Reviewing a minibinder against a Nocardia DUF4254 protein

This site asks a binder to cover exposed hydrophobic side chains while accommodating the acids and bases scattered among them, across both helices and loops. The target is a DUF4254 domain-containing protein from an unclassified Nocardia, possibly a single domain of it, and the binder is a 73-residue helical miniprotein. All structures and shifts in binding are computed predictions, with none confirmed by measurement.

Target sequence: MISLYEYFAATDDATAAAAIQCAAASLGLPAIGMVTSINPALHMAKLESLLRRVDYDRVLDDPRWCAPLISITPGNGPRVVTITESLRDCLAVADSSSLAEAVTLWTHTRWQDAGKFAGREARLADFLDELAGLAREAASSTQQLYCWMSM

Starting binder: SEAERRALRTIKRYGMELLEAREAGAPPEDVRRLIREAKRFLASMAGISEPTREPASWSMELVRHLIRELEAA

The predicted pose of the binder on its target:
């Protein structure tokens, strides 16, 4: 089963929760096209740790790290999770060299140099450029970042 | 409490490690070790107060889901 992810911006958690049952783009929310391999838990933690120059543990301590908007016990069906404000802010001011470093970080794992991302560096770079743009828009408009996921 | 904060962080870290193992196609012995460790930690959480468990429920669900997925592969 392939998980789908849609990164988007919304004014608040209530607005973002509407995206659980409807695509964020259909609601008129700023969104990045769906991706299959960039998840909001692992990859956003790696990105925030890199951009802020802090340990993973500091990132994971944030209550908005990959936090579901609705407490759902069953564990299946689509969900929307939050992205930290710290990551939004770091992305809004990130330069191209930091984003390039993040692509390299995402392609290296403990067991393989490239993992799932082998041969996809340009697509990752394009995604990060779009995500940084979304973060700049969100920061300037006092919006938060979120990720819809199909689970 | 400090113990509760460490437990939540540890669950989140297991989620991160299981996700990375899935993404990288980690060797079977490493996957089995991670699953065993995560299951042991989840079992230790069952003996902790229910109110303190609620903030970790999503992270625990994620870890359980990943264990099931990796065992089925």
């Amino acid at each position: 089963m392939i998980s789908l992810y849609e990164y988007f911006a919304a004014t608040d958690d209530a607005t973002a929760a509407a995206a659980i049952q409807c695509a964020a783009a259909s609601l008129g929310l700023p969104a990045i096209g769906m991706v299959t391999s960039i998840n909001p838990a692992l990859h956003m933690a790696k990105l925030e740790s890199l951009l802020r120059r802090v340990d993973y543990d500091r990132v994971l301590d944030d209550p908005r790290w990959c936090a579901p908007l609705i407490s759902i016990t069953p564990g299946n069906g689509p969900r929307v999770v939050t992205i930290t404000e710290s990551l939004r802010d770091c992305l809004a001011v990130a330069d191209s060299s930091s984003l390039a470093e993040a692509v390299t970080l995402w392609t290296h794992t403990r067991w393989q140099d490239a993992g799932k991302f082998a041969g996809r560096e340009a697509r990752l770079a394009d995604f990060l450029d779009e995500l940084a743009g979304l973060a700049r828009e969100a920061a300037s408009s006092t919006q938060q970042l979120y990720c819809w996921m199909s689970m | 409490s400090e113990a509760e904060r460490r437990a939540l962080r540890t669950i989140k870290r297991y989620g991160m490690e299981l996700l990375e193992a899935r993404e990288a196609g980690a060797p079977p012995e490493d996957v089995r070790r991670l699953i065993r460790e995560a299951k042991r930690f989840l079992a230790s959480m069952a003996g902790i107060s229910e109110p303190t468990r609620e903030p970790a429920s999503w992270s625990m669900e994620l870890v359980r889901h990943l264990i099931r997925e990796l065992e089925a592969a």

Each mutant is compared with the parent, meaning the best design so far. Changes are always made in the binder.

The first mutant has valine in place of Arg13 and lysine in place of Glu23, both in helix 1. Arg13 forms a salt bridge with target Asp57, while Glu23 holds target Lys116 through packing, a salt bridge and a backbone hydrogen bond. Predicted affinity decreases sharply, and no reliable binding geometry emerges. Neither replacement can keep its salt bridge, but their effects cannot be separated.

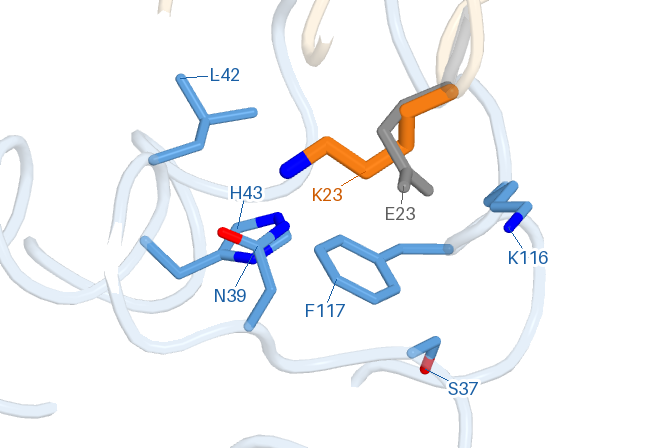
Lysine in place of Glu23, overlaid on the parent's pose near target Leu42, His43 and Lys116, with the old side chain gray, the new one orange and target residues blue. These views use one predicted model apiece and draw its polar contacts as dashes; a bond that most other predictions lack is treated as absent in the text.

Phenylalanine in place of Glu23 comes with glutamate in place of Pro27, a loop residue resting on target Trp111. The pair is predicted to destabilize the complex severely. Placement becomes uncertain, perhaps from losing the charge pair with target Lys116, the proline's contact, or both.

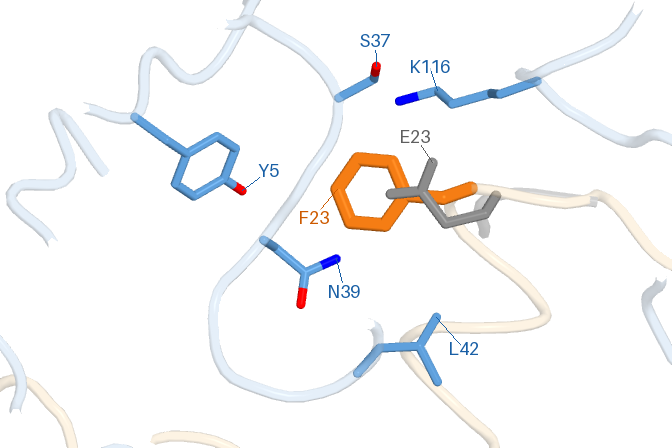
Phenylalanine in place of Glu23, overlaid on the parent's pose near target Ser37, Leu42 and Lys116.

Isoleucine in place of Arg13, the partner of target Asp57, accompanies leucine in place of Ala26, which lies against target Trp111. This is expected to be a much weaker binder, with no dependable pose. Both mutants lacking Arg13 fare badly, suggesting that its charge matters, though neither isolates it.

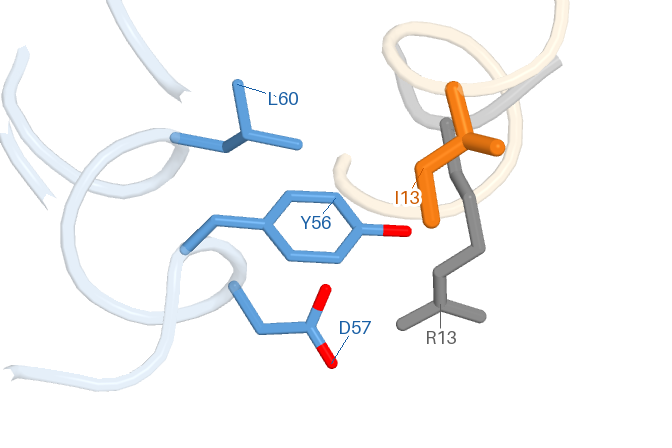
Isoleucine in place of Arg13, beside target Tyr56, Asp57 and Leu60.

Serine in place of Glu20 alters a helix 1 residue that touches target Leu42, Thr109 and Trp111 and pairs with Lys46. The change is predicted to be damaging. The model cannot settle on a pose; serine probably lacks both the reach and the charge for this spot.

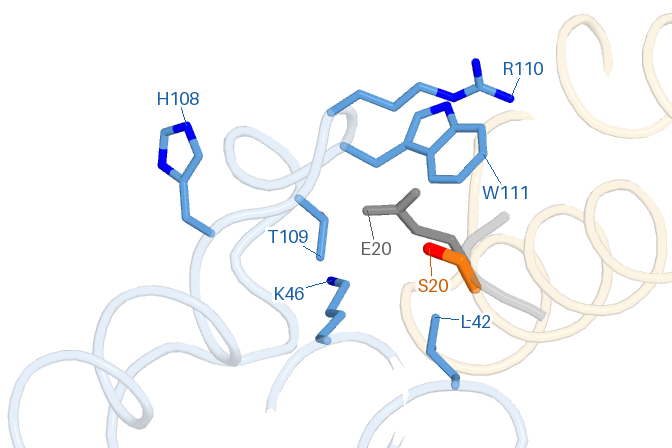
Serine in place of Glu20, near target Leu42, Lys46, Thr109 and Trp111.

Arginine in place of Glu23 reverses the charge facing target Lys116. It is predicted to be tolerated, with essentially no difference, and the parent stays. The arginine lies against target His43 and Phe117 and hydrogen-bonds to His43 and the Trp106 backbone, despite the like charge of nearby Lys46. These and gains elsewhere may compensate, so the original salt bridge appears dispensable.

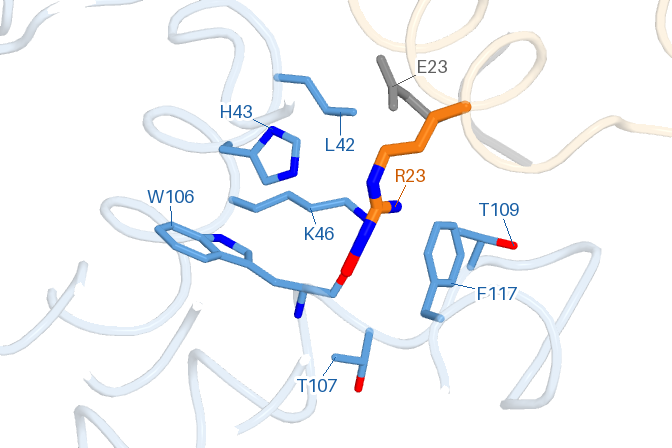
Arginine in place of Glu23, among target His43, Lys46, Trp106 and Phe117.

Arginine in place of Leu19 puts a charge where helix 1 meets target Leu42. Predicted affinity decreases and the docking is uncertain, plausibly because a long, charged group suits this nonpolar contact poorly.

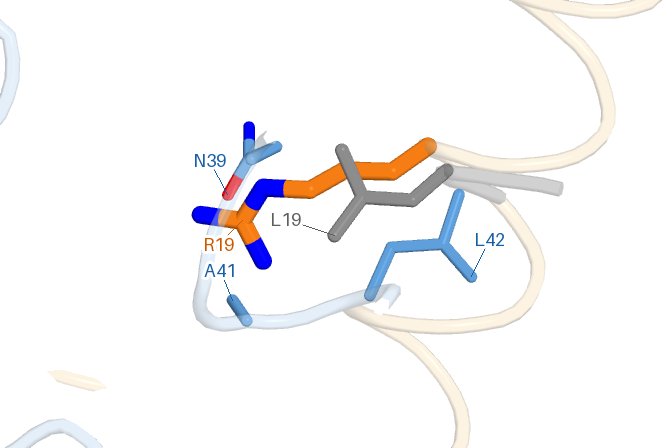
Arginine in place of Leu19, beside target Asn39, Ala41 and Leu42.

Glutamine in place of Leu62 changes a helix 3 position with no consistent target contact. It is predicted to stabilize the complex, and this mutant becomes the parent. The glutamine has no consistent partner either. Binder Leu19 gains target Asn39 and Ala41, and binder Arg9 gains target Leu60, while binder Glu23 and Trp58 lose hydrogen bonds to the target backbone. The benefit may come indirectly, from a shift in seating.

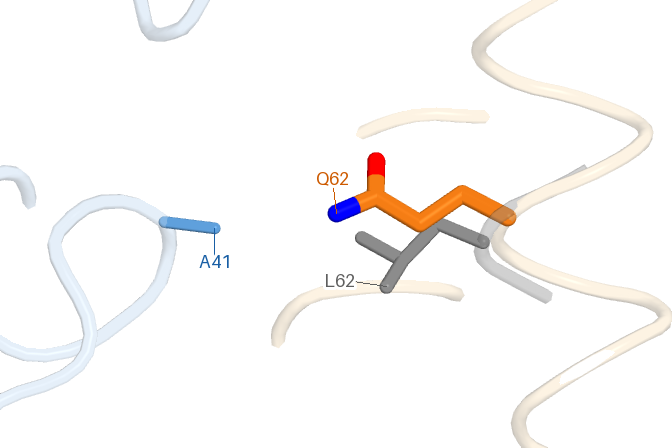
Glutamine in place of Leu62, shown with target Ala41.

Tyrosine in place of Leu19 brings a ring to the position now nestled against target Asn39, Ala41 and Leu42. The change is predicted to be highly damaging, leaving no credible pose. The rigid ring may be too bulky for the space.

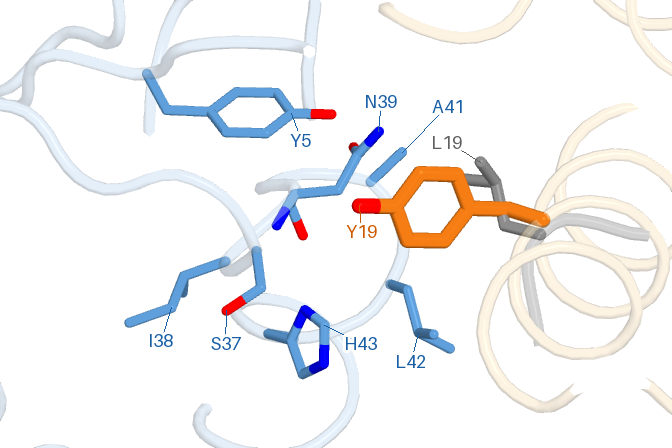
Tyrosine in place of Leu19, overlaid on the parent's pose near target Asn39, Ala41 and Leu42.

Arginine in place of Lys12 preserves the charge of a helix 1 residue that lies along target Leu60 and Trp65 and hydrogen-bonds to the Leu60 backbone. Predicted affinity decreases greatly. No pose is well defined, and charge alone seems insufficient: the broader guanidinium may not fit where the amine does.

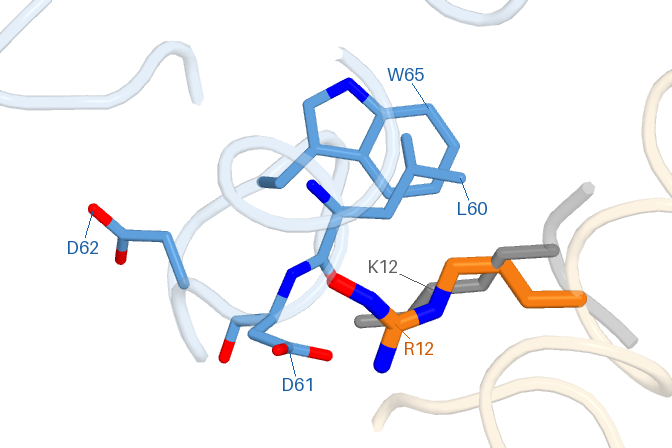
Arginine in place of Lys12, near target Leu60, Asp61, Asp62 and Trp65.

Alanine in place of Leu19 shortens the side chain facing target Asn39, Ala41 and Leu42, while serine in place of Pro51 alters a helix 3 residue without lasting target contacts. A far weaker binder is expected. The alanine reaches only target Leu42, and the serine finds no regular partner. Lost packing is a plausible cause, though removing the proline may contribute.

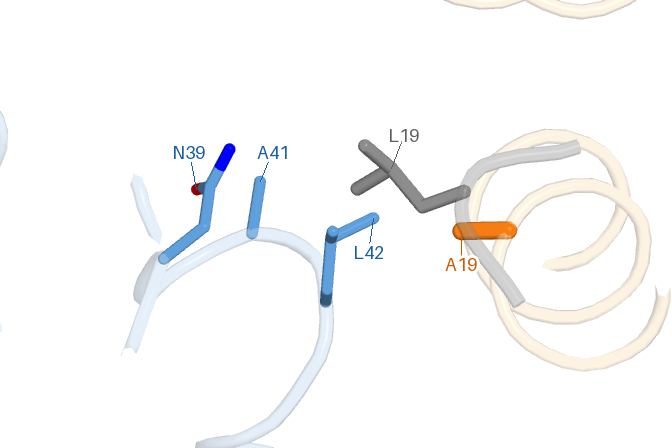
Alanine in place of Leu19, beside target Asn39, Ala41 and Leu42.

Methionine in place of Ala24 enlarges a helix 1 residue that touches target Thr109 and Trp111 and hydrogen-bonds through its backbone to Gln112. This is predicted to destabilize the complex. Methionine meets target Thr109 and Lys116 but loses Trp111 and the hydrogen bond, which probably outweighs a new salt bridge from binder Glu20 to target Arg110.

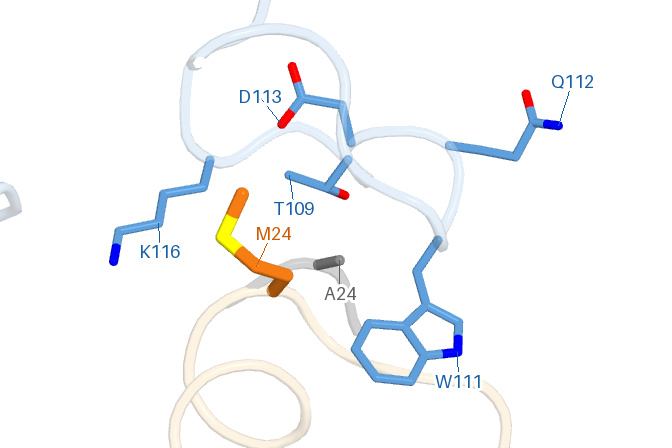
Methionine in place of Ala24, near target Thr109, Trp111, Gln112 and Lys116.

Valine in place of Arg9 removes helix 1's salt bridge to target Asp61, from a residue that also lies against Asp57 and Leu60. Predicted affinity increases, and the change is carried forward. Valine retains the packing while binder Arg5 takes over the salt bridge, suggesting that a compact side chain suffices when a neighbor supplies the charge.

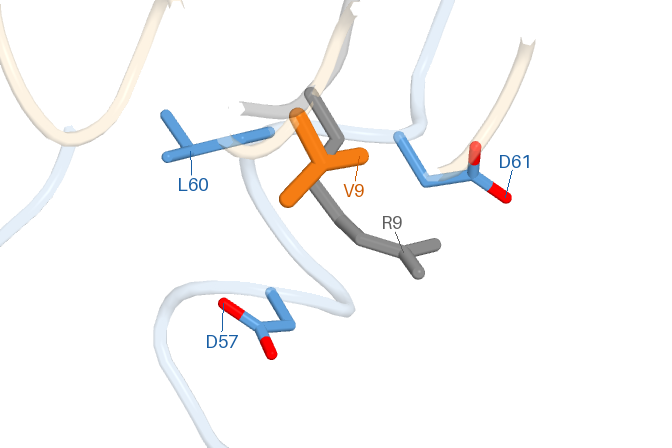
Valine in place of Arg9, beside target Asp57, Leu60 and Asp61.

Alanine in place of Glu23, which now only grazes target Ser37, Leu42 and Lys116, is combined with proline in place of Arg53, a helix 3 residue with no stable target contact. The combination is predicted to be very damaging and yields no trustworthy pose. Such sparse contacts do not explain the loss; proline may distort the helix, but it is not tested alone.

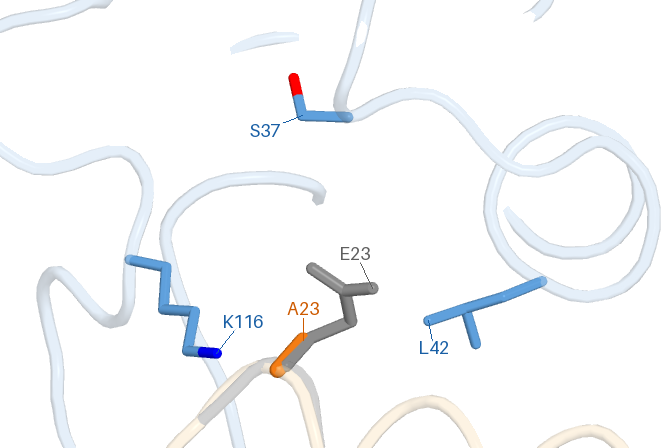
Alanine in place of Glu23, overlaid on the parent's pose near target Ser37, Leu42 and Lys116.

Tyrosine in place of Trp58 reduces the helix 3 ring that sits on target Pro68 and Pro74. The mutant is expected to be a stronger binder and becomes the parent. Tyrosine touches the same prolines, and aromatic faces generally suit proline rings, but the contacts do not reveal why it does better.

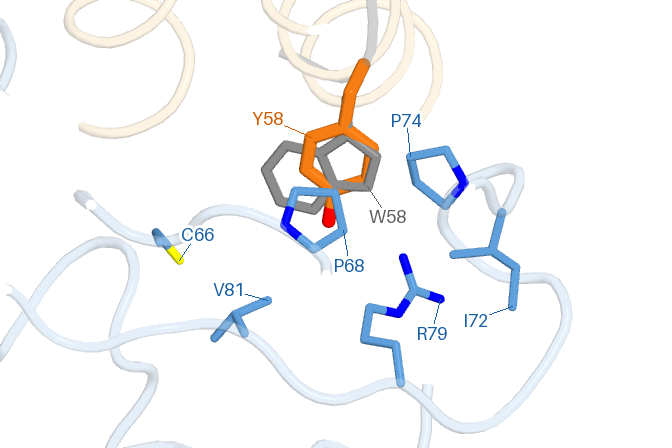
Tyrosine in place of Trp58, near target Pro68, Pro74 and Arg79.

Lysine in place of Glu17 reverses a helix 1 charge paired with target Arg110. Predicted affinity decreases steeply, with no convincing docked arrangement. Attraction has probably turned into repulsion.

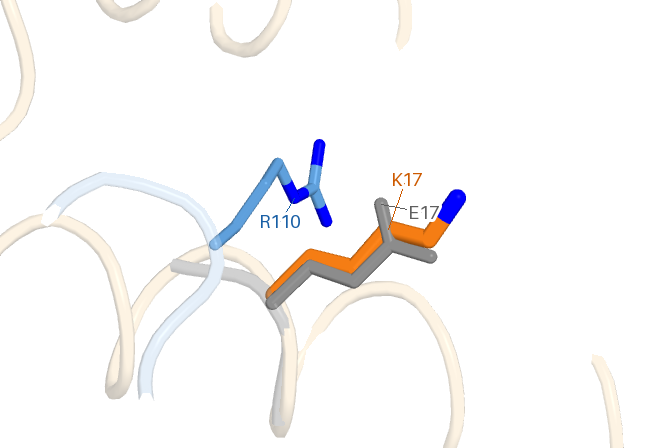
Lysine in place of Glu17, overlaid on the parent's pose near target Arg110.

Valine in place of Lys12 shortens the residue that spans target Leu60 and Trp65 and bonds to the Leu60 backbone. It is predicted to destabilize the complex strongly, and the pose is unresolved. Valine cannot donate that hydrogen bond; together with the arginine result, this suggests a need for lysine's slender reach and terminal amine.

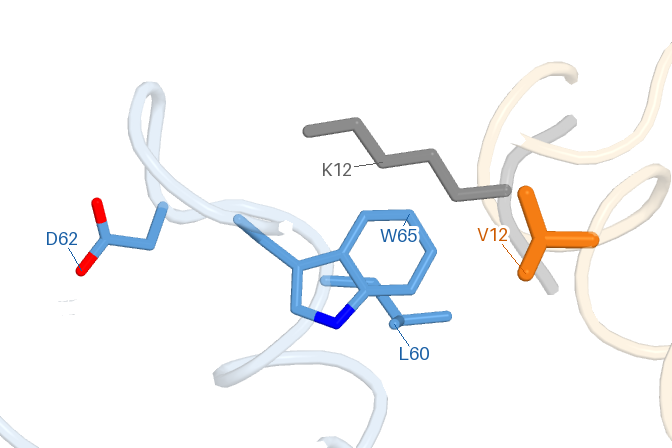
Valine in place of Lys12, near target Leu60, Asp62 and Trp65.

Glutamate in place of Ala24, which contacts target Thr109, Trp111 and Gln112, is paired with asparagine in place of Ser59, a helix 3 residue lacking a regular target partner. Together they are predicted to be advantageous, and both are kept. Unlike methionine, glutamate preserves the Trp111 packing and the backbone hydrogen bond to Gln112, so size alone seems not to be the obstacle here. The asparagine just brushes target Trp65. The contacts leave the gain unexplained, and neither change can be credited alone.

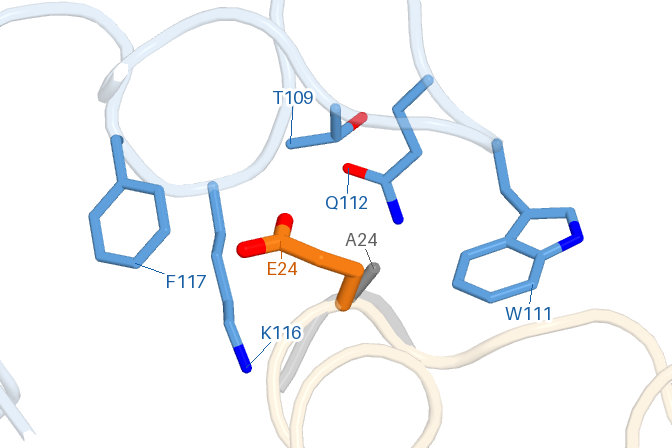
Glutamate in place of Ala24, near target Thr109, Trp111, Gln112 and Lys116.

This mutant is the best overall, carrying Val9, Glu24, Tyr58, Asn59 and Gln62. It is expected to be a much stronger binder than the starting design, and its interface is modelled with confidence.

Final binder: SEAERRALVTIKRYGMELLEAREEGAPPEDVRRLIREAKRFLASMAGISEPTREPASYNMEQVRHLIRELEAA

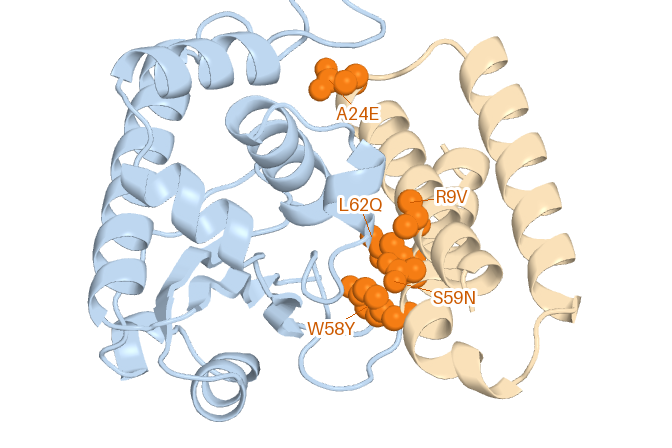
The final complex, with the target pale blue, the binder pale orange and side chains that differ from the start as orange spheres.

The predictions favor an interface carried mainly by helix 1. Binder Met16, never varied, covers target Leu42, Ala45, Tyr56, Leu60 and Trp65. Beside it, position 19 favors a medium aliphatic side chain such as leucine, position 12 a lysine reaching the target Leu60 backbone, and position 9 a compact valine with Arg5 nearby to meet target Asp61. Binder Glu17 and Glu20 supply acids for the region around target Lys46 and Arg110, while Arg13 pairs with target Asp57, on less direct evidence. Binder Ala21, Glu24, Ala26, Pro27 and Asp30 surround target Trp111. Helix 3 does best with tyrosine at 58 against the target prolines and glutamine at 62, which touches target Pro74 in the final model. Position 23 accepts glutamate or arginine.

The same predictions argue against arginine or tyrosine at binder position 19, arginine or valine at 12, a positive charge at 17, shortening Glu20, and changes at 24 that give up the contacts with target Trp111 and Gln112.